The target is an ATP-cone domain-containing protein from Brevibacillus, possibly a single domain of it.

Target sequence: MSQETNRSLSDKFSAICRRAAEGDPVARAVKTITEALLEGRISEEQLRQISEVSKQEGVGAAYSLFIDFYKQSQPEEAS

Starting nanobody, numbered sequentially along the chain: QVQLVESGGGLVQPRGSLRLSCAASGFTISNAVMSWYRQAPGKEREMVSTIIPFLNVINYSDSVKGRFTISRDNAKNTVYLHMNSLKPEDTAVYYCNAKLRGREPWGQGTQVTVSS

Predicted starting complex, target first:
């Protein structure tokens, strides 16, 4: 059994969660966008587009694009 | 098929440096939470560093902060761990890990040995 139990995302996110709780708006955006990706509310292609906008226009523009995608999304497709 | 392959481990003297590489295939690293973990003999595997796909936000364990640097090269689809000021306590197998939607692949690991 080489595959062990999945670790909580809290190990990976600990610093960003702390910064978000302290009121850092960039940390909040990063946490929210990443969680949406892992929950399936945005796709990998949508993340790629959000990331590209962030590189070219900054986090605010990227977050606006994320919100547009999120509003159009459905919770993980299920019957 | 999603795969991670680590390389760059070896034997190094204290206060030396190494660069580990993690080449990814089957997915784009900018879409994943990429991490380095390590496991020393007799110890539990521990997180060393993580880079989050949006904005390259980085987290380090306290034991490596200031000495190790995680980075990625999207063109080569590769994540690096730059290790400086190495100590015998850094001796471990270093694993690359990715968290994707519904998947969490691991590499097979690369041995780092810091001899006194």
């Amino acid at each position: 059994m080489s595959q062990e139990t999945n670790r909580s995302l809290s190990d990976k996110f600990s610093a960003i969660c702390r910064r978000a709780a302290e009121g850092d708006p960039v940390a909040r955006a990063v946490k929210t966008i990443t969680e949406a990706l892992l929950e399936g509310r945005i796709s990998e292609e949508q993340l790629r587009q959000i990331s590209e906008v962030s590189k070219q226009e900054g986090v605010g523009a990227a977050y606006s694009l994320f919100i547009d995608f999120y509003k159009q999304s459905q919770p993980e497709e299920a019957s | 098929q999603v795969q991670l392959v680590e390389s760059g481990g070896g034997l190094v003297q204290p206060r030396g440096s190494l660069r580990l590489s993690c080449a990814a295939s089957g997915f784009t690293i900018s879409n994943a939470v990429m991490s380095w973990y390590r496991q020393a003999p007799g110890k539990e595997r521990e997180m060393v560093s993580t880079i989050i796909p949006f904005l390259n936000v980085i987290n380090y364990s306290d034991s490596v902060k200031g000495r190790f640097t995680i980075s990625r090269d999207n063109a080569k689809n590769t994540v690096y761990l730059h290790m400086n000021s190495l100590k015998p306590e850094d001796t471990a197998v270093y694993y690359c890990n990715a968290k994707l939607r519904g998947r969490e692949p691991w590499g097979q690991g690369t041995q780092v040995t810091v001899s006194s």

All structures here are predicted, and each outcome is a computed judgment of the modelled interface rather than a measurement.

## Variant 1: V57I

V57I underperforms the starting design in silico. V57, in the binder's CDR2, rests against target I16 and V30, whereas the isoleucine variant cannot be placed reliably on the target. The hydrophobic chemistry is unchanged, so the extra methyl group may simply lack room.

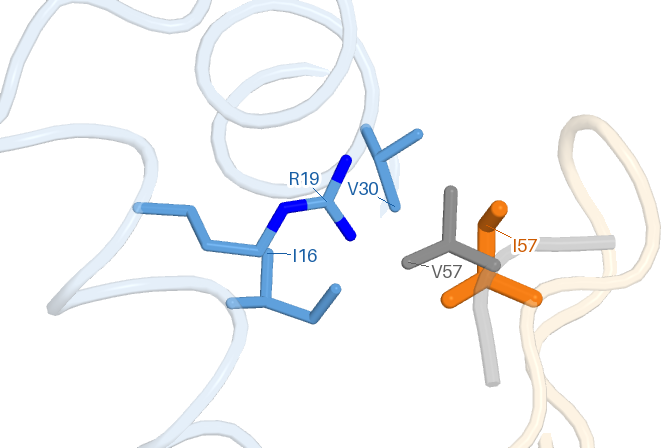
V57I beside target I16, R19 and V30, with the old side chain gray, the new one orange and target residues blue. These views use one predicted model apiece and draw its polar contacts as dashes; the text goes by what most predictions agree on, which may be fewer bonds.

## Variant 2: P53D

With P53D, the nanobody underperforms in silico. The CDR2 proline only grazes target T34, L37 and L47, and aspartate leaves the complex uncertain. A carboxylate near two leucines would probably shed water without finding a charged partner.

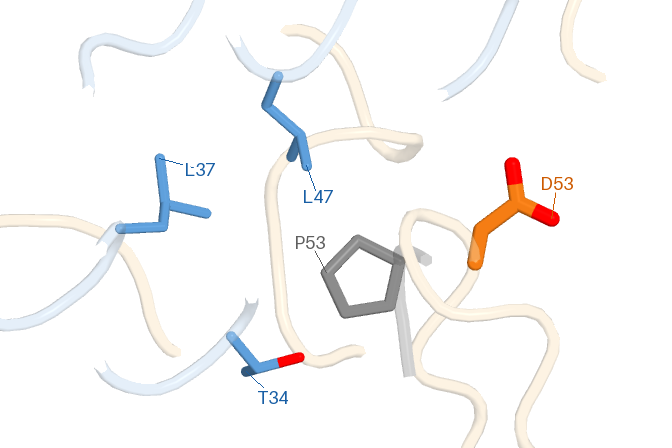
P53D, overlaid on the earlier pose, near target T34, L37 and L47.

## Variant 3: R101Y

R101Y also underperforms computationally. In CDR3, R101 lies over target G40 and forms a salt bridge with target E76. Tyrosine cannot supply that positive charge, which may be why no dependable binding mode emerges.

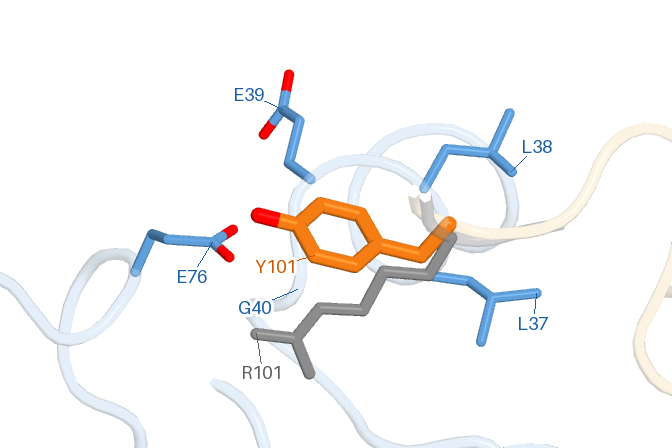
R101Y, overlaid on the earlier pose, with target L38, E39, G40 and E76.

## Variant 4: L55F

The L55F variant underperforms the starting design in silico. Binder L55 in CDR2 touches target V30, but with phenylalanine the placement becomes unreliable. A broad, rigid ring may fit this helix surface less well than a branched aliphatic chain.

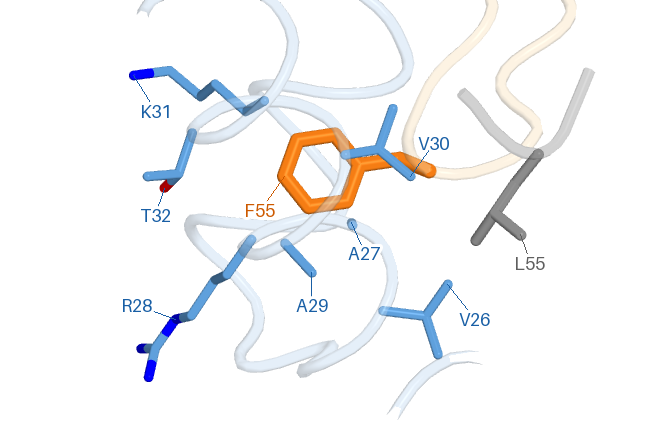
L55F, overlaid on the earlier pose, along target residues V26 to T32.

## Variant 5: L100I

L100I outperforms the starting design in silico and becomes the current lead. Leucine and isoleucine at this CDR3 position both merely brush target L38, so the contacts do not explain the gain. Branching closer to the backbone might help shape the loop.

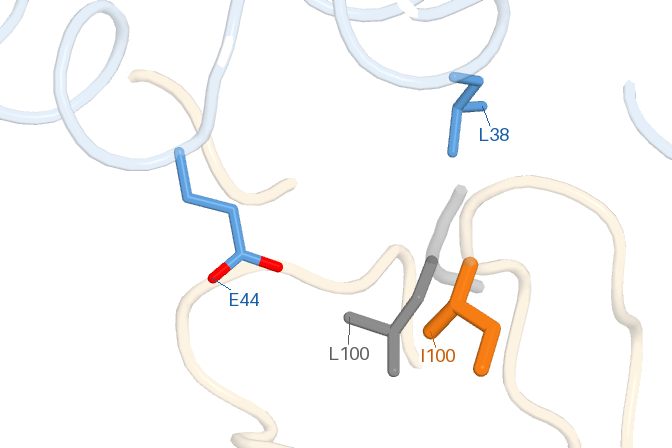
L100I near target L38 and E44.

## Variant 6: N31R

N31R underperforms the current lead by a wide margin in silico. The CDR1 asparagine sits against target E44 and hydrogen-bonds to it. Arginine could in principle pair with that glutamate, but this variant yields no trustworthy complex, leaving the cause unclear.

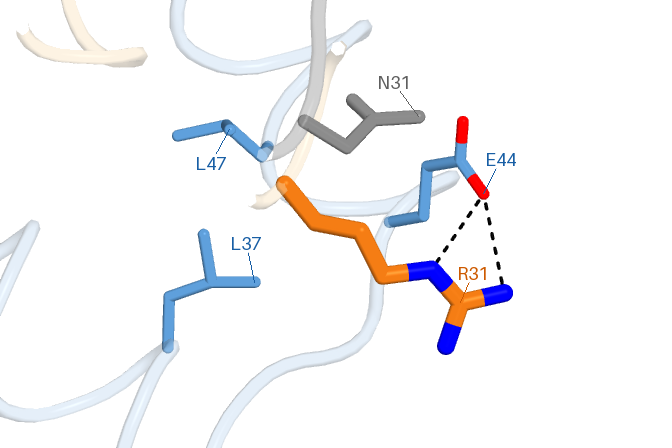
N31R with target L37, E44 and L47.

## Variant 7: T50P

In silico, T50P underperforms heavily. T50, at the start of CDR2, leans against target K12, and the proline variant has no well-defined position on the target. Proline lacks a backbone NH and may distort the strand that holds this part of the binder in place.

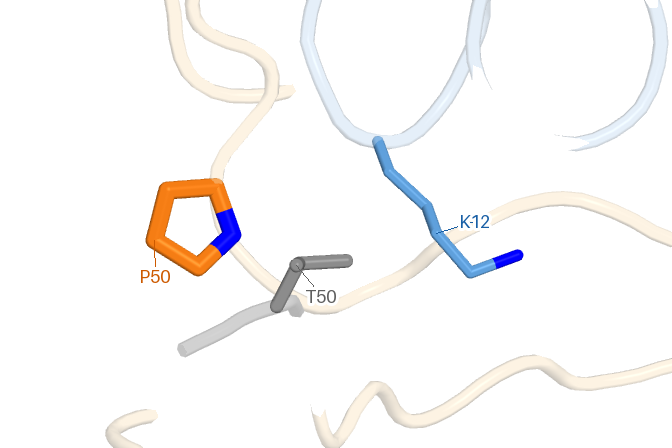
T50P, overlaid on the earlier pose, next to target K12.

## Variant 8: N31R + K99L

N31R + K99L outperforms the current lead in silico, and both substitutions are carried forward. Where N31 hydrogen-bonded to target E44, R31 forms a salt bridge with it, hydrogen-bonds to the backbone of target I42 and lies along target L37 and L47. In CDR3, K99 touched target L38, while L99 also reaches T5, S8, L9 and K12.

Elsewhere, binder S35 and Y37 gain hydrogen bonds to target K12 and D11 respectively, and binder M47 meets K12. Binder I52 and F54 lose target V30, and P53 loses target T34.

Leucine plausibly suits a site between two target leucines, and it removes a positive charge near target K12. Since N31R alone fared badly, its value seems to depend on context. K99L is not tested alone, so the gain belongs to the pair.

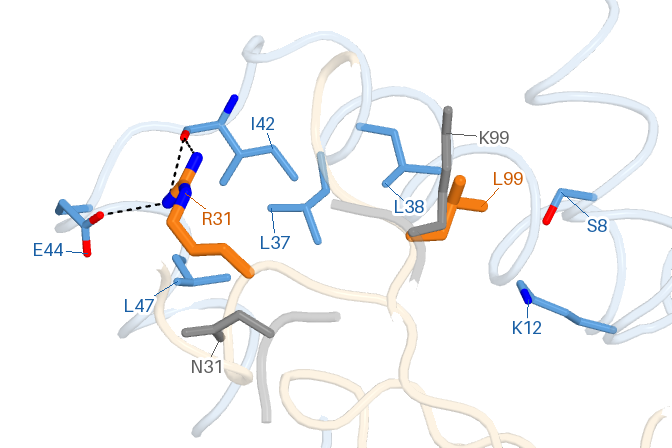
N31R + K99L with target S8, K12, L37, L38, I42, E44 and L47.

## Variant 9: V33F + I52F

The pair V33F + I52F strongly underperforms the current lead in silico. V33 in CDR1 lightly touches target L9, K12, F13 and T34, and I52 in CDR2 sits against F13 and T34. With both enlarged, the complex is no longer predicted with confidence. Two rings may crowd the same patch, though neither can be blamed individually.

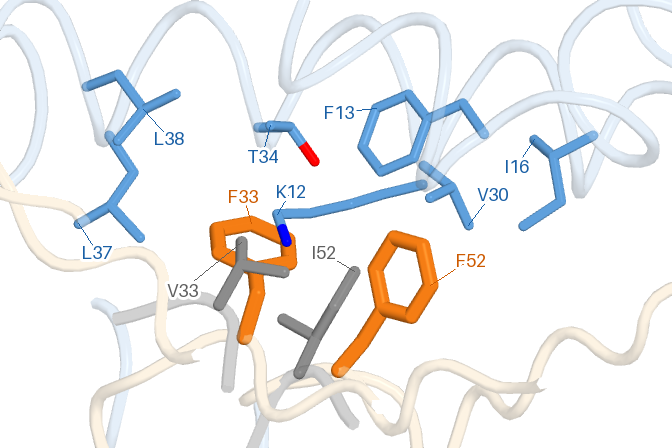
V33F + I52F among target K12, F13, I16, V30, T34, L37 and L38.

## Variant 10: L55S + I100L

L55S + I100L underperforms markedly in silico. Binder L55 covers target V30 and I33 and makes a backbone hydrogen bond to target S54, while I100 only skims target L38. The variant has no reliable placement. Serine removes most of a hydrophobic side chain and I100L undoes an earlier gain, so both could contribute.

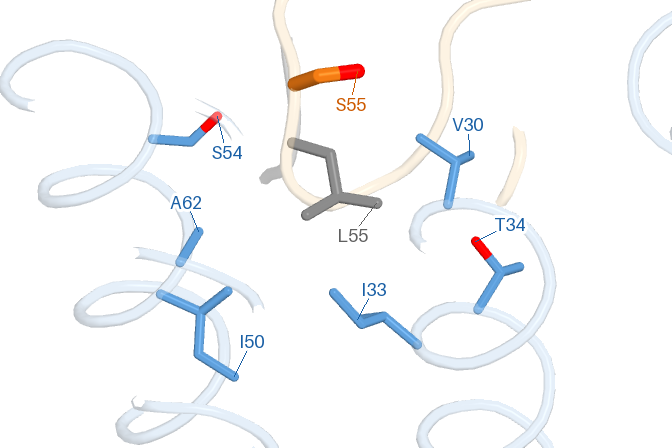
L55S with target V30, I33, T34, I50 and S54.

## Variant 11: T50V

T50V, despite its near-identical shape, underperforms severely in silico. Binder T50 now contacts target K12 and F13, and valine leaves the binding mode unresolved. Both valine and proline remove the hydroxyl, suggesting that polarity matters here, although T50 shows no hydrogen bond to the target.

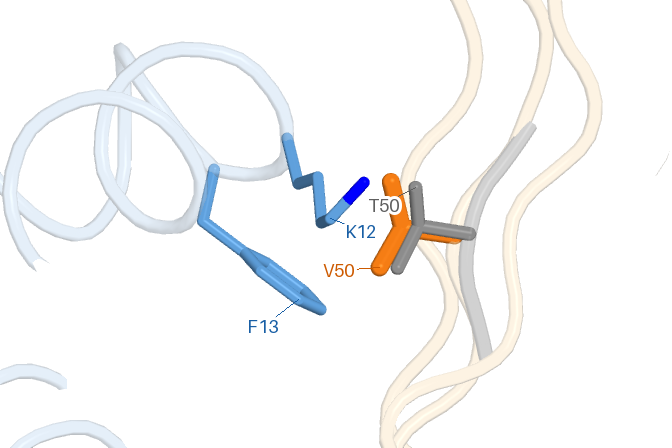
T50V, overlaid on the earlier pose, beside target K12 and F13.

## Variant 12: R31K

Computationally, R31K underperforms the current lead. Lysine still touches target E44 and L47, but loses the E44 salt bridge, the hydrogen bond to the target I42 backbone and the contact with target L37. Binder S35 also loses its bond to target K12, and L99 its contact with target T5. Charge alone appears insufficient, perhaps because arginine's longer, forked side chain can serve several partners at once.

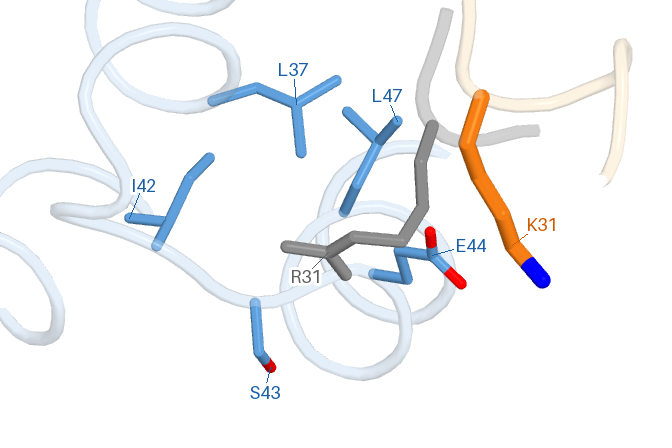
R31K with target L37, I42, S43, E44 and L47.

## Variant 13: R31T + E104D

R31T + E104D underperforms by a large margin in silico. T31 hydrogen-bonds to target E44 and touches L47, but gives up the salt bridge and the links to L37 and I42. In CDR3, E104 had a hydrogen bond to target S8 and a salt bridge with target K12, whereas D104 just grazes S8.

Binder F54 regains target V30, but binder Y37, M47 and T50 lose their links to target D11, K12 and F13 respectively. Both new side chains seem too short for the old interactions, and their shares of the loss cannot be separated.

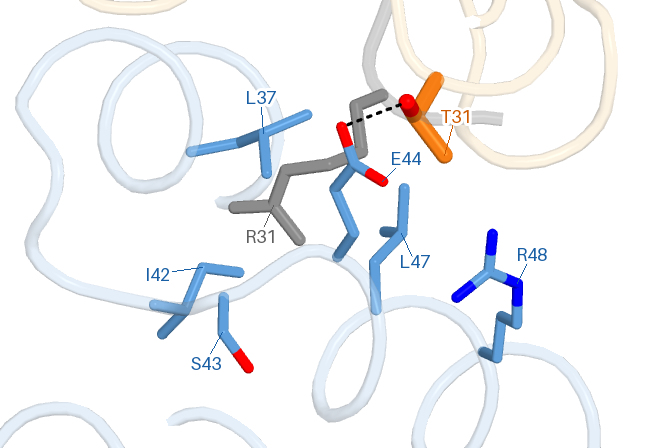
R31T with target L37, I42, S43, E44, L47 and R48.

## Variant 14: N56F

N56F outperforms the current lead in silico and replaces it. The CDR2 asparagine had no consistent contact, while phenylalanine settles against target S54 and K55, and binder L55 now reaches target V59. The ring probably extends the interface by covering the helix surface and the aliphatic stem of the lysine.

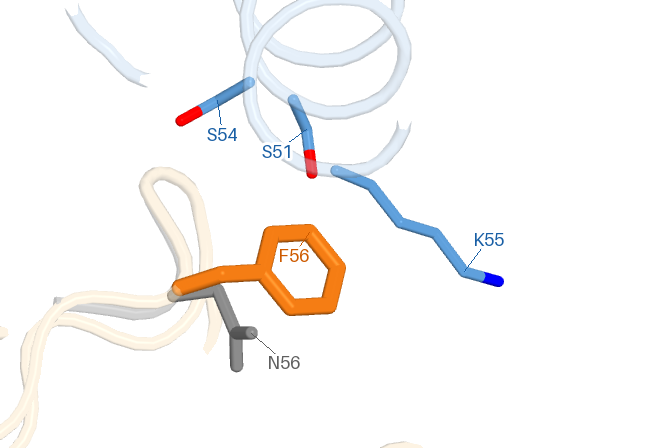
N56F against target S51, S54 and K55.

## Variant 15: P53V

With P53V, the design outperforms the current lead in silico, so valine is kept. Neither residue contacts the target steadily in this background, but binder R31 gains a hydrogen bond to the backbone of target S43, and binder F54 gains contact with target S51. The effect looks indirect, with valine perhaps letting CDR2 adjust without the charge that aspartate introduced.

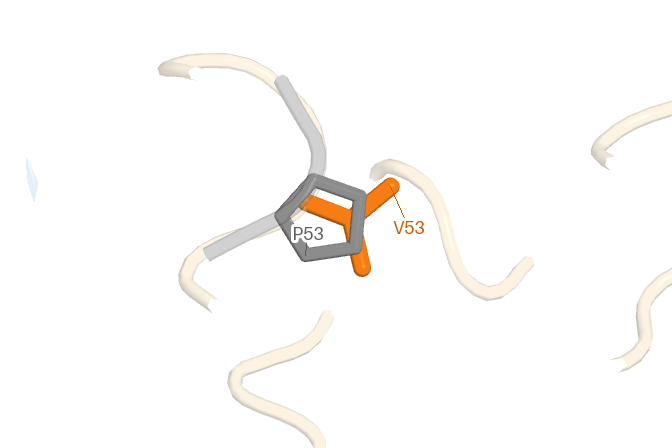
P53V, with no target residue close enough to be drawn.

## Variant 16: V33R

V33R greatly underperforms the current lead in silico. Binder V33 rests against target K12, and arginine gives no credible complex. A long cationic side chain could both crowd this site and repel the lysine. Crowding would also fit the earlier variant containing V33F.

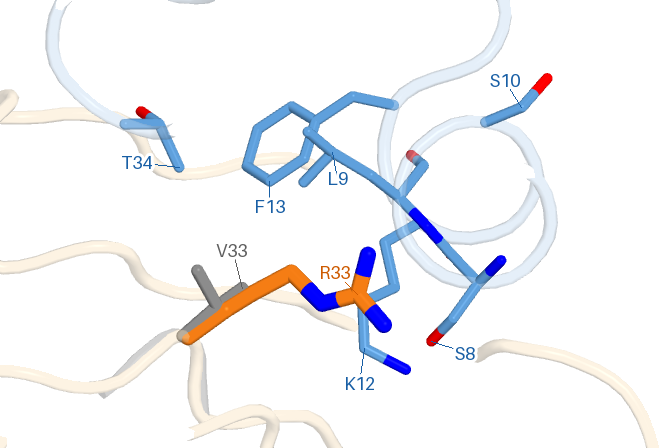
V33R, overlaid on the earlier pose, near target S8, L9, K12, F13 and T34.

## The final design

The best design is variant 15, which carries N31R + P53V + N56F + K99L + L100I. It far outperforms the starting nanobody in silico, and its interface is predicted with confidence.

Final sequence: QVQLVESGGGLVQPRGSLRLSCAASGFTISRAVMSWYRQAPGKEREMVSTIIVFLFVINYSDSVKGRFTISRDNAKNTVYLHMNSLKPEDTAVYYCNALIRGREPWGQGTQVTVSS

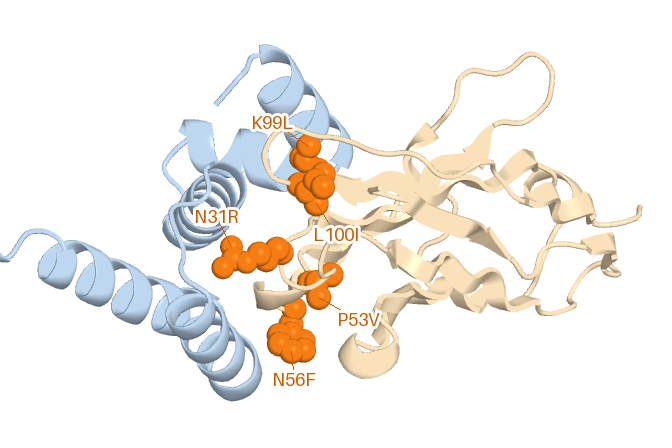
The final complex, with the target pale blue, the binder pale orange and the side chains that differ from the start as orange spheres.

## What the predictions favor

Target K12 is the polar center of the modelled interface. Binder Y37 and N97 hydrogen-bond to it, E104 forms a salt bridge, and V33, M47, T50 and L99 surround it. The predictions favor keeping a small side chain at binder position 33, threonine at 50 and glutamate at 104, although the last was changed only in a pair.

The target's nonpolar helix faces call for hydrophobic side chains. Binder F54 lies against target I33, L37, I42, L47, I50 and S51, and was never varied. Binder I52 and V57 meet target F13, L55 covers target I33 and V59, and L99 spans target L9 and L38. An aromatic ring is favored at binder position 56, against target K55.

Around target E44, the predictions favor arginine at binder position 31 when L99 is present, combining a salt bridge with backbone hydrogen bonds and nonpolar contact. Binder R101, over target L38 to G40, is preferred to tyrosine. Valine at binder position 53 and isoleucine at 100 help despite little direct contact.

The changes to avoid in the binder are extra bulk at 55 or 57, negative charge at 53, arginine at 33, proline or valine at 50, and shorter replacements for R31. Even substitutions that look conservative can weaken predicted binding.